# A nanobody against a polymerase nucleotidyl transferase domain-containing protein

The target, from bacterium BMS3Abin04: MVTRETRLIIKKYILELEKNGLEISKVFLFGSHAYGTPSKDSDIDLLIISPQFDSKDREKYSAILWMATETVDYLIEPIGVGENFFNSNEFSPLLDLVKAKGLEIAA

The starting nanobody, numbered sequentially along its chain: QVQLQESGGGLVQAGGSLRLSCAASGSIFSTYMVGWYRQAPGKQRELVAVIHKSSTYYADSVKGRFTISRDNAKNTVYLQMDSLRPEDTAVYYCNAFDVVVGPAQYWGQGTQVTVSS

This is the structural model for those sequences.
């Protein structure tokens, strides 16, 4: 399952995002750290849900996602989506994969 | 914009194999999360397999029998389907999801797979 070290990195990342003004609704871990066999060089794949990604300003908030990886851990691979998309009835490999195998991280 | 074309479907006997192809045009496929879905008559569309970068995922019903792969040079994603069963009969759809630019996704037209007993 998820190591203590990986959990601490994710919590540090979430705090950095919030410090920079991102309103976080939910965070999911997916990929090898959630359901695979991660190595120390494996990306930490995170899905970040925020209402700010539903807005015209989404590129601004996407930049915050990537800038925070430089501060916290470059292995973090963030994907940001809005609440409207996350709660939609659309089929999406990202959402369907996260729903099936993702791990929600307590904010 | 991305345009997707599935191919490789057909009629096959139980225990047989098929390889589906999802060829993309108009965009670089390597940055997309690509999924194969299927929809059997009277059932909801369901996720079968996903490839993103070097990571893959499979639904429990196909794990060990299906293999998803990507050829970036040909801008194509494949679904190798082995040990086919009648319950694998469905229309198979390819979906490309752009994780970088924004939540845009694209569907192919579908390809029919029919597995006879």
């Amino acid at each position: 399952m998820v190591t203590r070290e990986t959990r601490l990195i994710i919590k540090k990342y979430i705090l950095e995002l919030e410090k920079n003004g991102l309103e976080i609704s939910k965070v999911f871990l997916f990929g090898s750290h959630a359901y695979g066999t991660p190595s120390k060089d494996s990306d930490i794949d995170l899905l970040i849900i925020s209402p700010q990604f539903d807005s015209k300003d989404r590129e601004k908030y996407s930049a915050i996602l990537w800038m925070a990886t430089e501060t916290v851990d470059y292995l973090i691979e963030p994907i940001g989506v809005g609440e409207n998309f996350f709660n939609s009835n659309e089929f999406s490999p990202l959402l369907d994969l996260v729903k099936a195998k993702g791990l929600e991280i307590a904010a | 914009q991305v345009q997707l074309q599935e191919s490789g479907g057909g009629l096959v006997q139980a225990g047989g194999s098929l390889r589906l192809s999802c060829a993309a045009s108009g965009s670089i496929f390597s940055t997309y999360m690509v999924g194969w879905y299927r929809q059997a008559p009277g059932k909801q569309r369901e996720l079968v397999a996903v490839i993103h970068k070097s990571s893959t995922y499979y639904a429990d019903s196909v794990k060990g029998r299906f293999t998803i792969s990507r050829d970036n040079a040909k801008n194509t994603v494949y679904l190798q389907m082995d040990s086919l069963r009648p319950e694998d009969t469905a229309v198979y759809y390819c979906n490309a999801f752009d994780v970088v630019v924004g939540p845009a996704q694209y569907w192919g037209q579908g390809t029919q797979v029919t597995v006879s007993s």

All structures and binding effects described here were computed, and none was measured.

## The surface around target P93

The first design changed G to F at position 35, in CDR1, and was predicted to compromise binding. G35 had only grazed target P93, whereas the phenylalanine lay against P93 and L94. The binder shifted, however, and its Y37 lost a hydrogen bond to the target's S92 backbone, suggesting too little room for a ring. The mutation was dropped.

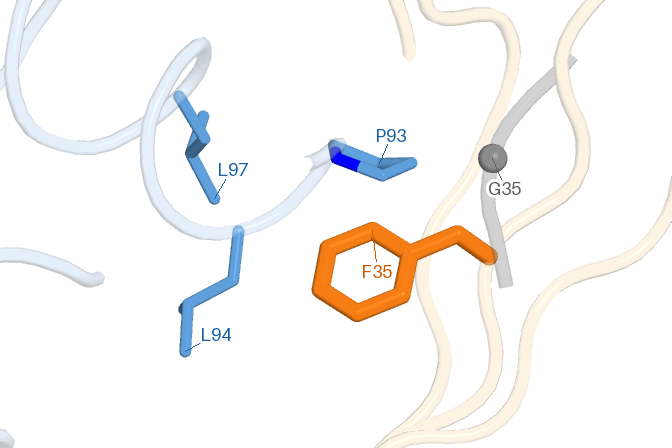
G to F at position 35 beside target P93, L94 and L97, with the old side chain gray, the new one orange and target residues blue. Here and below, any dashes link polar atoms that lie close in one sampled model; the text goes by what most predictions agree on, which may be fewer bonds.

With Y to K at position 57 (CDR2) and N to L at position 95 (CDR3), the starting binder was expected to hold the target far more loosely. Y57 had rested on target L97 and K101, and N95 on P93. The variant could not be placed reliably and was discarded. A lysine near target K101 may have been repelled, but neither mutation was tested alone.

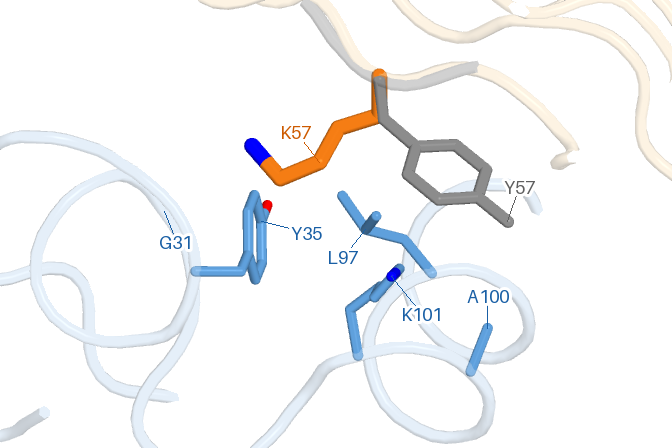
Y to K at position 57, overlaid on the earlier pose, with target Y35, L97, A100 and K101.

For G to T at position 35 with F to Y at position 97 (CDR3), the verdict was much poorer predicted binding. F97 had sat against target F85, P93 and L94, a nonpolar patch that might accommodate a hydroxyl badly, while threonine added bulk beside P93. No dependable arrangement emerged to test either idea, and both were dropped.

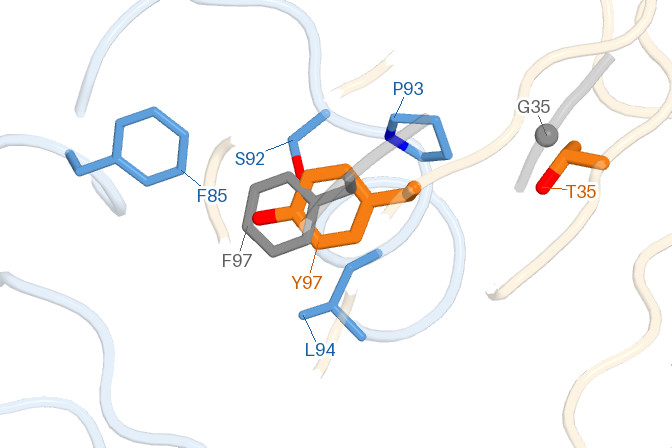
F to Y at position 97 and G to T at position 35, with target F85, S92, P93 and L94.

In the calculations, N to Y at position 95 with P to I at position 103, both in CDR3, weakened binding severely. N95 had contacted target P93, and P103 target F85. Tyrosine may have crowded the interface, or losing proline may have loosened the loop, but the complex was too uncertain to tell. Neither was kept.

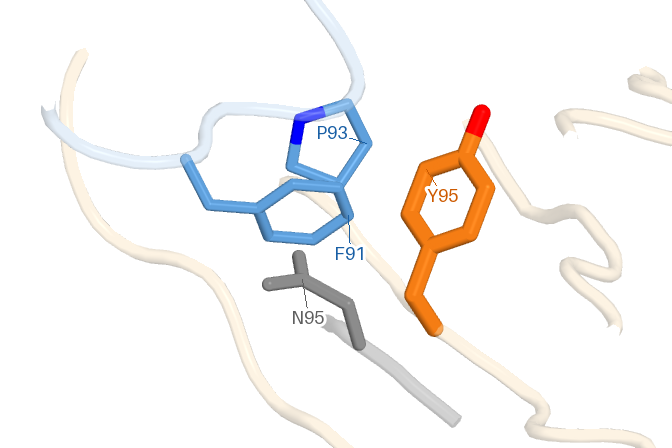
N to Y at position 95, with target F91 and P93.

After V to P at position 50, in CDR2, the modelled binder held the target more loosely. Valine had nestled against target P93, whereas proline only brushed P93 and L97. A snug nonpolar contact had apparently been lost, and the starting sequence remained the best design so far.

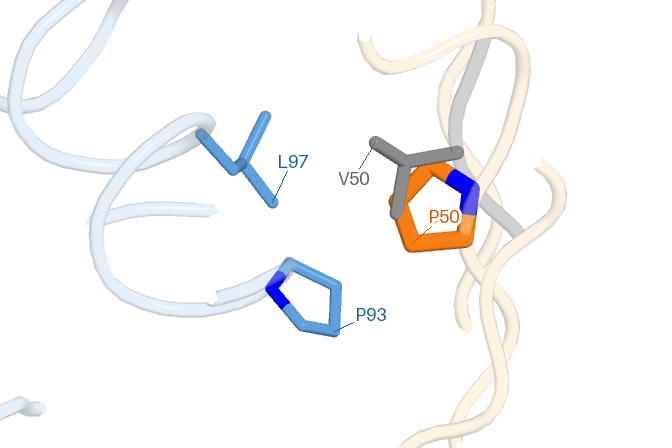
V to P at position 50, with target P93 and L97.

## The CDR loops and their neighbors on the target

The result of V to T at both positions 99 and 101, in CDR3, was improved predicted binding. T99 kept valine's contact with target I79, and the backbone hydrogen bond to target R58 moved from binder residue 101 to G102. Threonine is shaped like valine but more polar, which may suit partly exposed sites. Neither mutation could be credited alone, and the pair became the best design so far.

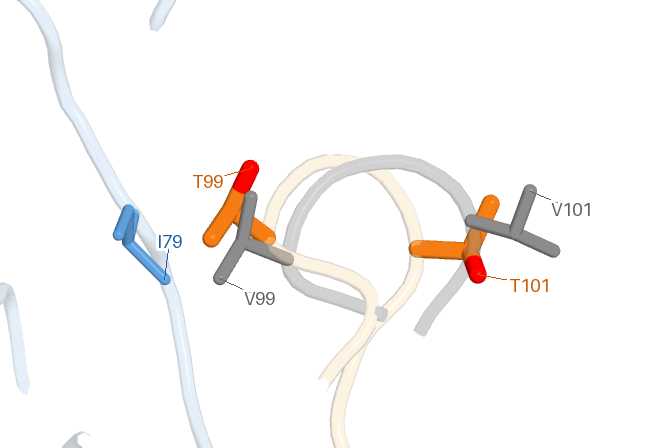
V to T at positions 99 and 101, with target I79.

On that background, Y to L at position 57 appeared neutral for predicted binding. Leucine retained the contacts with target L97 and K101 and added D96 and A100, while the backbone of binder T56 gained a hydrogen bond to K101. An aromatic ring thus seemed dispensable, but the extra contacts brought no advantage, and tyrosine stayed.

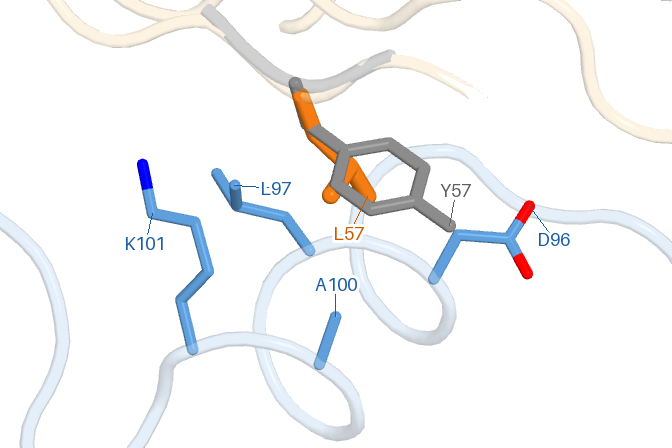
Y to L at position 57, with the earlier binder overlaid on the new pose, beside target D96, L97, A100 and K101.

Once Q to L at position 105 was introduced into CDR3, predicted binding loosened. Glutamine had touched target S92 and hydrogen-bonded to the F91 backbone. Leucine reached F85 and S92 but could not form that bond, which probably mattered more than added nonpolar contact. Glutamine was retained.

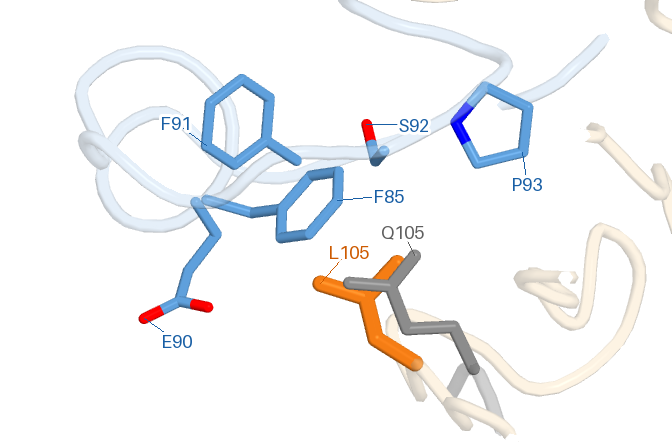
Q to L at position 105, with target F85, E90, F91, S92 and P93.

For K to N at position 53 (CDR2) with G to E at position 102 (CDR3), the outcome was poorer computed binding. K53 had formed salt bridges with target D43, D45 and E77, a cluster that the short, neutral asparagine scarcely reached. E102 lay against target R58 but lost glycine's backbone hydrogen bond. Either loss could have contributed, and both mutations were dropped.

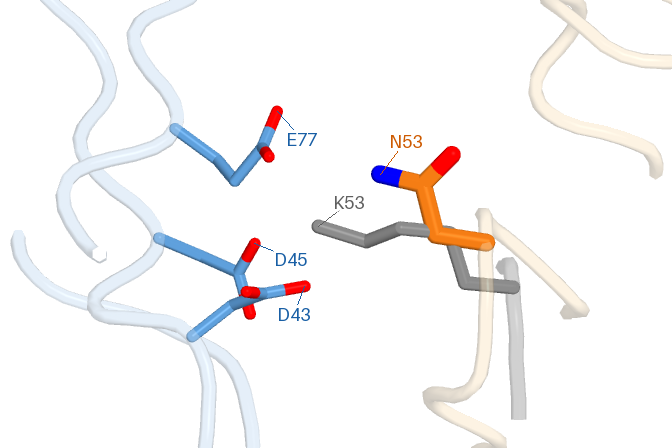
K to N at position 53, with target D43, D45 and E77.

According to the prediction, G to K at position 35 with F to L at position 97 badly compromised binding. The pair placed a long, charged side chain where glycine had skirted target P93, and removed the ring that had met F85, P93 and L94. No credible complex was obtained, so the separate effects remained unknown and neither was kept.

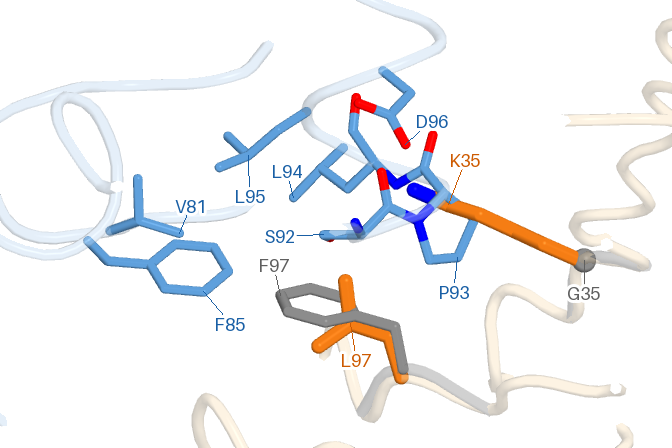
F to L at position 97 and G to K at position 35, overlaid on the earlier pose, with target F85, P93 and L94 among the residues drawn.

## The sites at target L97 and I79

With Y to F at position 57 and T to A at position 99, the binder was expected to bind more loosely. F57 kept target L97 and K101 and added Y35, while A99 still touched I79. Both mutations removed a hydroxyl, but the contacts did not explain the decline. The pair was set aside.

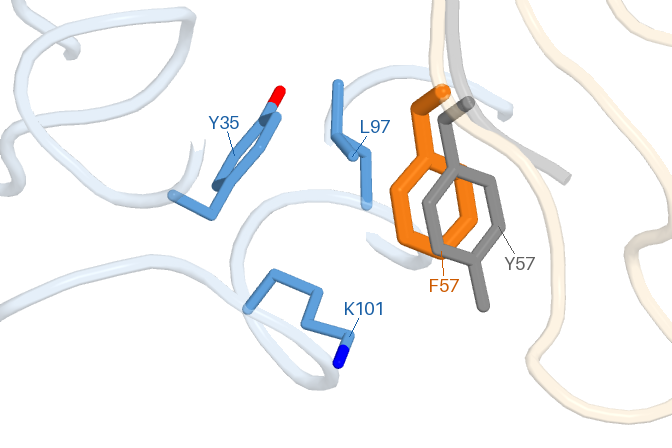
Y to F at position 57, with target Y35, L97 and K101.

The combination of Y to L at position 57 and T to Q at position 99 left predicted binding essentially unaffected. L57 met target D96, L97 and A100, and Q99 hydrogen-bonded to target D45 while still touching I79. Since leucine alone had also been neutral, glutamine seemed tolerated without being useful. The best design so far stood.

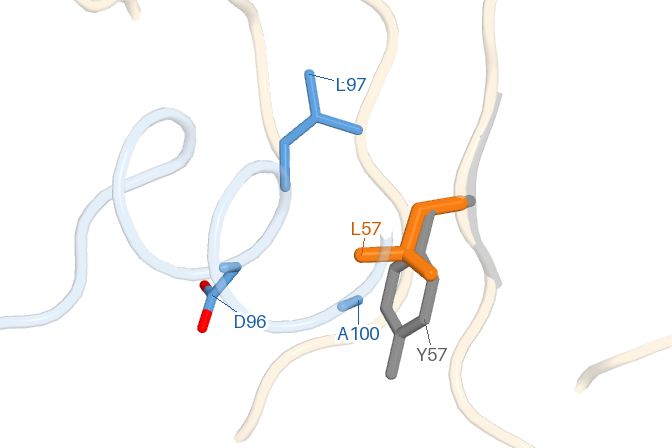
Y to L at position 57, with the earlier binder overlaid on the new pose, beside target D96, L97 and A100.

In the model, Y to H at position 57 with T to V at position 99 impaired binding. Histidine still contacted target L97 and K101, and the restored valine still contacted I79. Binder Q105 slipped off target S92, but the contacts gave no clear cause. Neither mutation was carried forward.

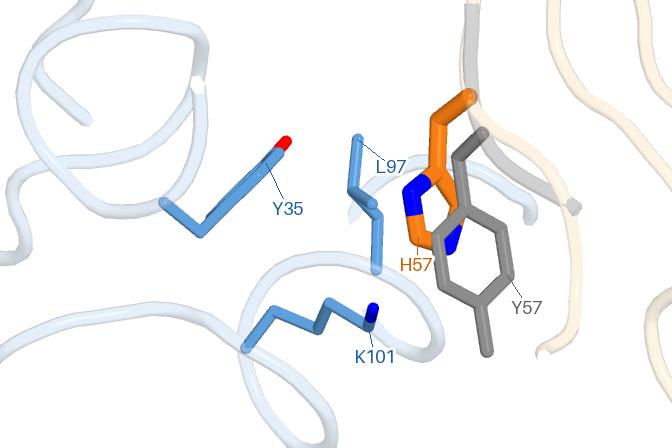
Y to H at position 57, with target Y35, L97 and K101.

## Around target D45, F30 and R58

Once H to E at position 52 (CDR2) and G to I at position 102 were in place, computed binding grew weaker. H52 had lightly touched target F30 and D45. Glutamate put a negative charge beside D45, and binder K53 lost its salt bridge to that residue, consistent with repulsion. I102 gained target I79, V81 and F85 but gave up the backbone hydrogen bond to R58. The two effects could not be separated, and the pair was rejected.

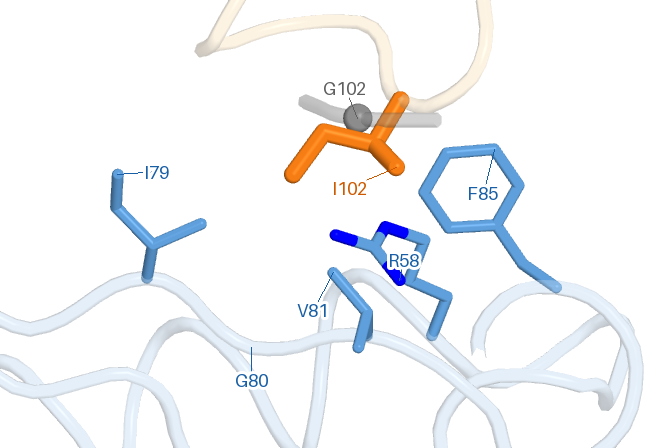
G to I at position 102, with target R58, I79, V81 and F85.

The result of M to V at position 33, in CDR1, was improved predicted binding. Methionine had contacted target F30, P93 and L94, and valine kept the latter two. Binder H52 now lay against F30, S55 reached target Y35, and the T56 backbone hydrogen-bonded to K101, although Y57 left L97. Similar gains had accompanied the neutral leucine at 57, so the benefit may instead have come from a compact, less flexible side chain fitting P93 and L94. This became the best design so far.

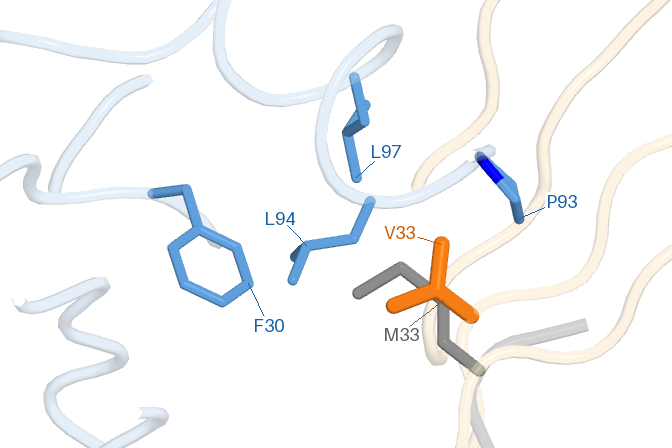
M to V at position 33, with target F30, P93, L94 and L97.

Added to that design, V to I at position 100 and P to S at position 103, both in CDR3, appeared to boost predicted binding. Neither residue at 100 touched the target consistently, and serine lay against target R58 as proline had by this stage. A change in loop conformation was possible, but the contacts did not account for the gain. Both mutations were kept.

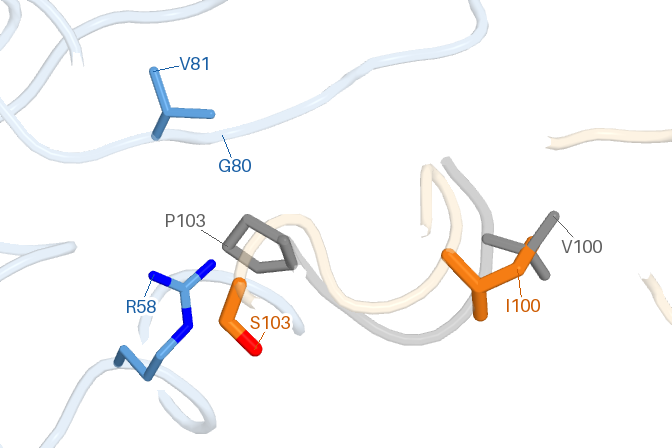
P to S at position 103 and V to I at position 100, with target R58, G80 and V81.

## What the target asks of a binder

The best design overall carried V33, T99, I100, T101 and S103. Its interface was modelled with confidence, and it was predicted to bind far better than the starting nanobody.

Its sequence: QVQLQESGGGLVQAGGSLRLSCAASGSIFSTYVVGWYRQAPGKQRELVAVIHKSSTYYADSVKGRFTISRDNAKNTVYLQMDSLRPEDTAVYYCNAFDTITGSAQYWGQGTQVTVSS

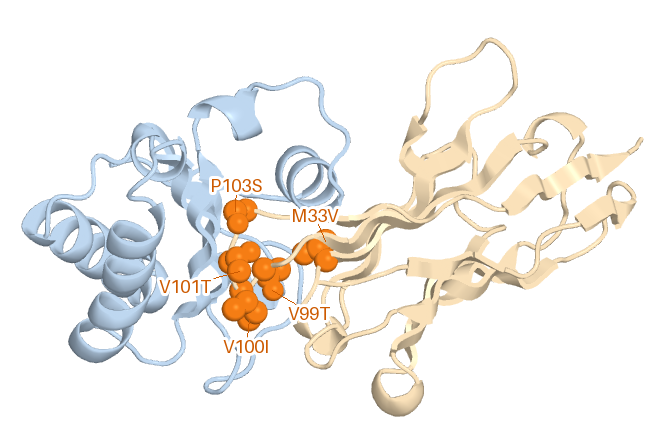
The whole final complex, with the target pale blue, the binder pale orange and side chains that differ from the start as orange spheres.

The predictions favored close nonpolar contact around target F85, F91, P93 and L94, supplied by binder V33, V50 and F97 and by framework Y37, R45 and W107. Polar partners completed the interface: Y37 for target S92 and D96, Q105 for the F91 backbone, a positive K53 for D43, D45 and E77, and the CDR3 backbone for R58. Threonines at 99 and 101 were favored as a pair, and position 57 accepted tyrosine or leucine.

The predictions argued against proline at 50 and leucine at 105. Every design that enlarged G35 or replaced N95, F97 or G102 also fared worse, as did those with an acid at 52 or a neutral residue at 53, although most of this evidence came from paired mutations. Overall, the models favored modest changes that preserved fit and polar bonds over mutations that merely added contacts.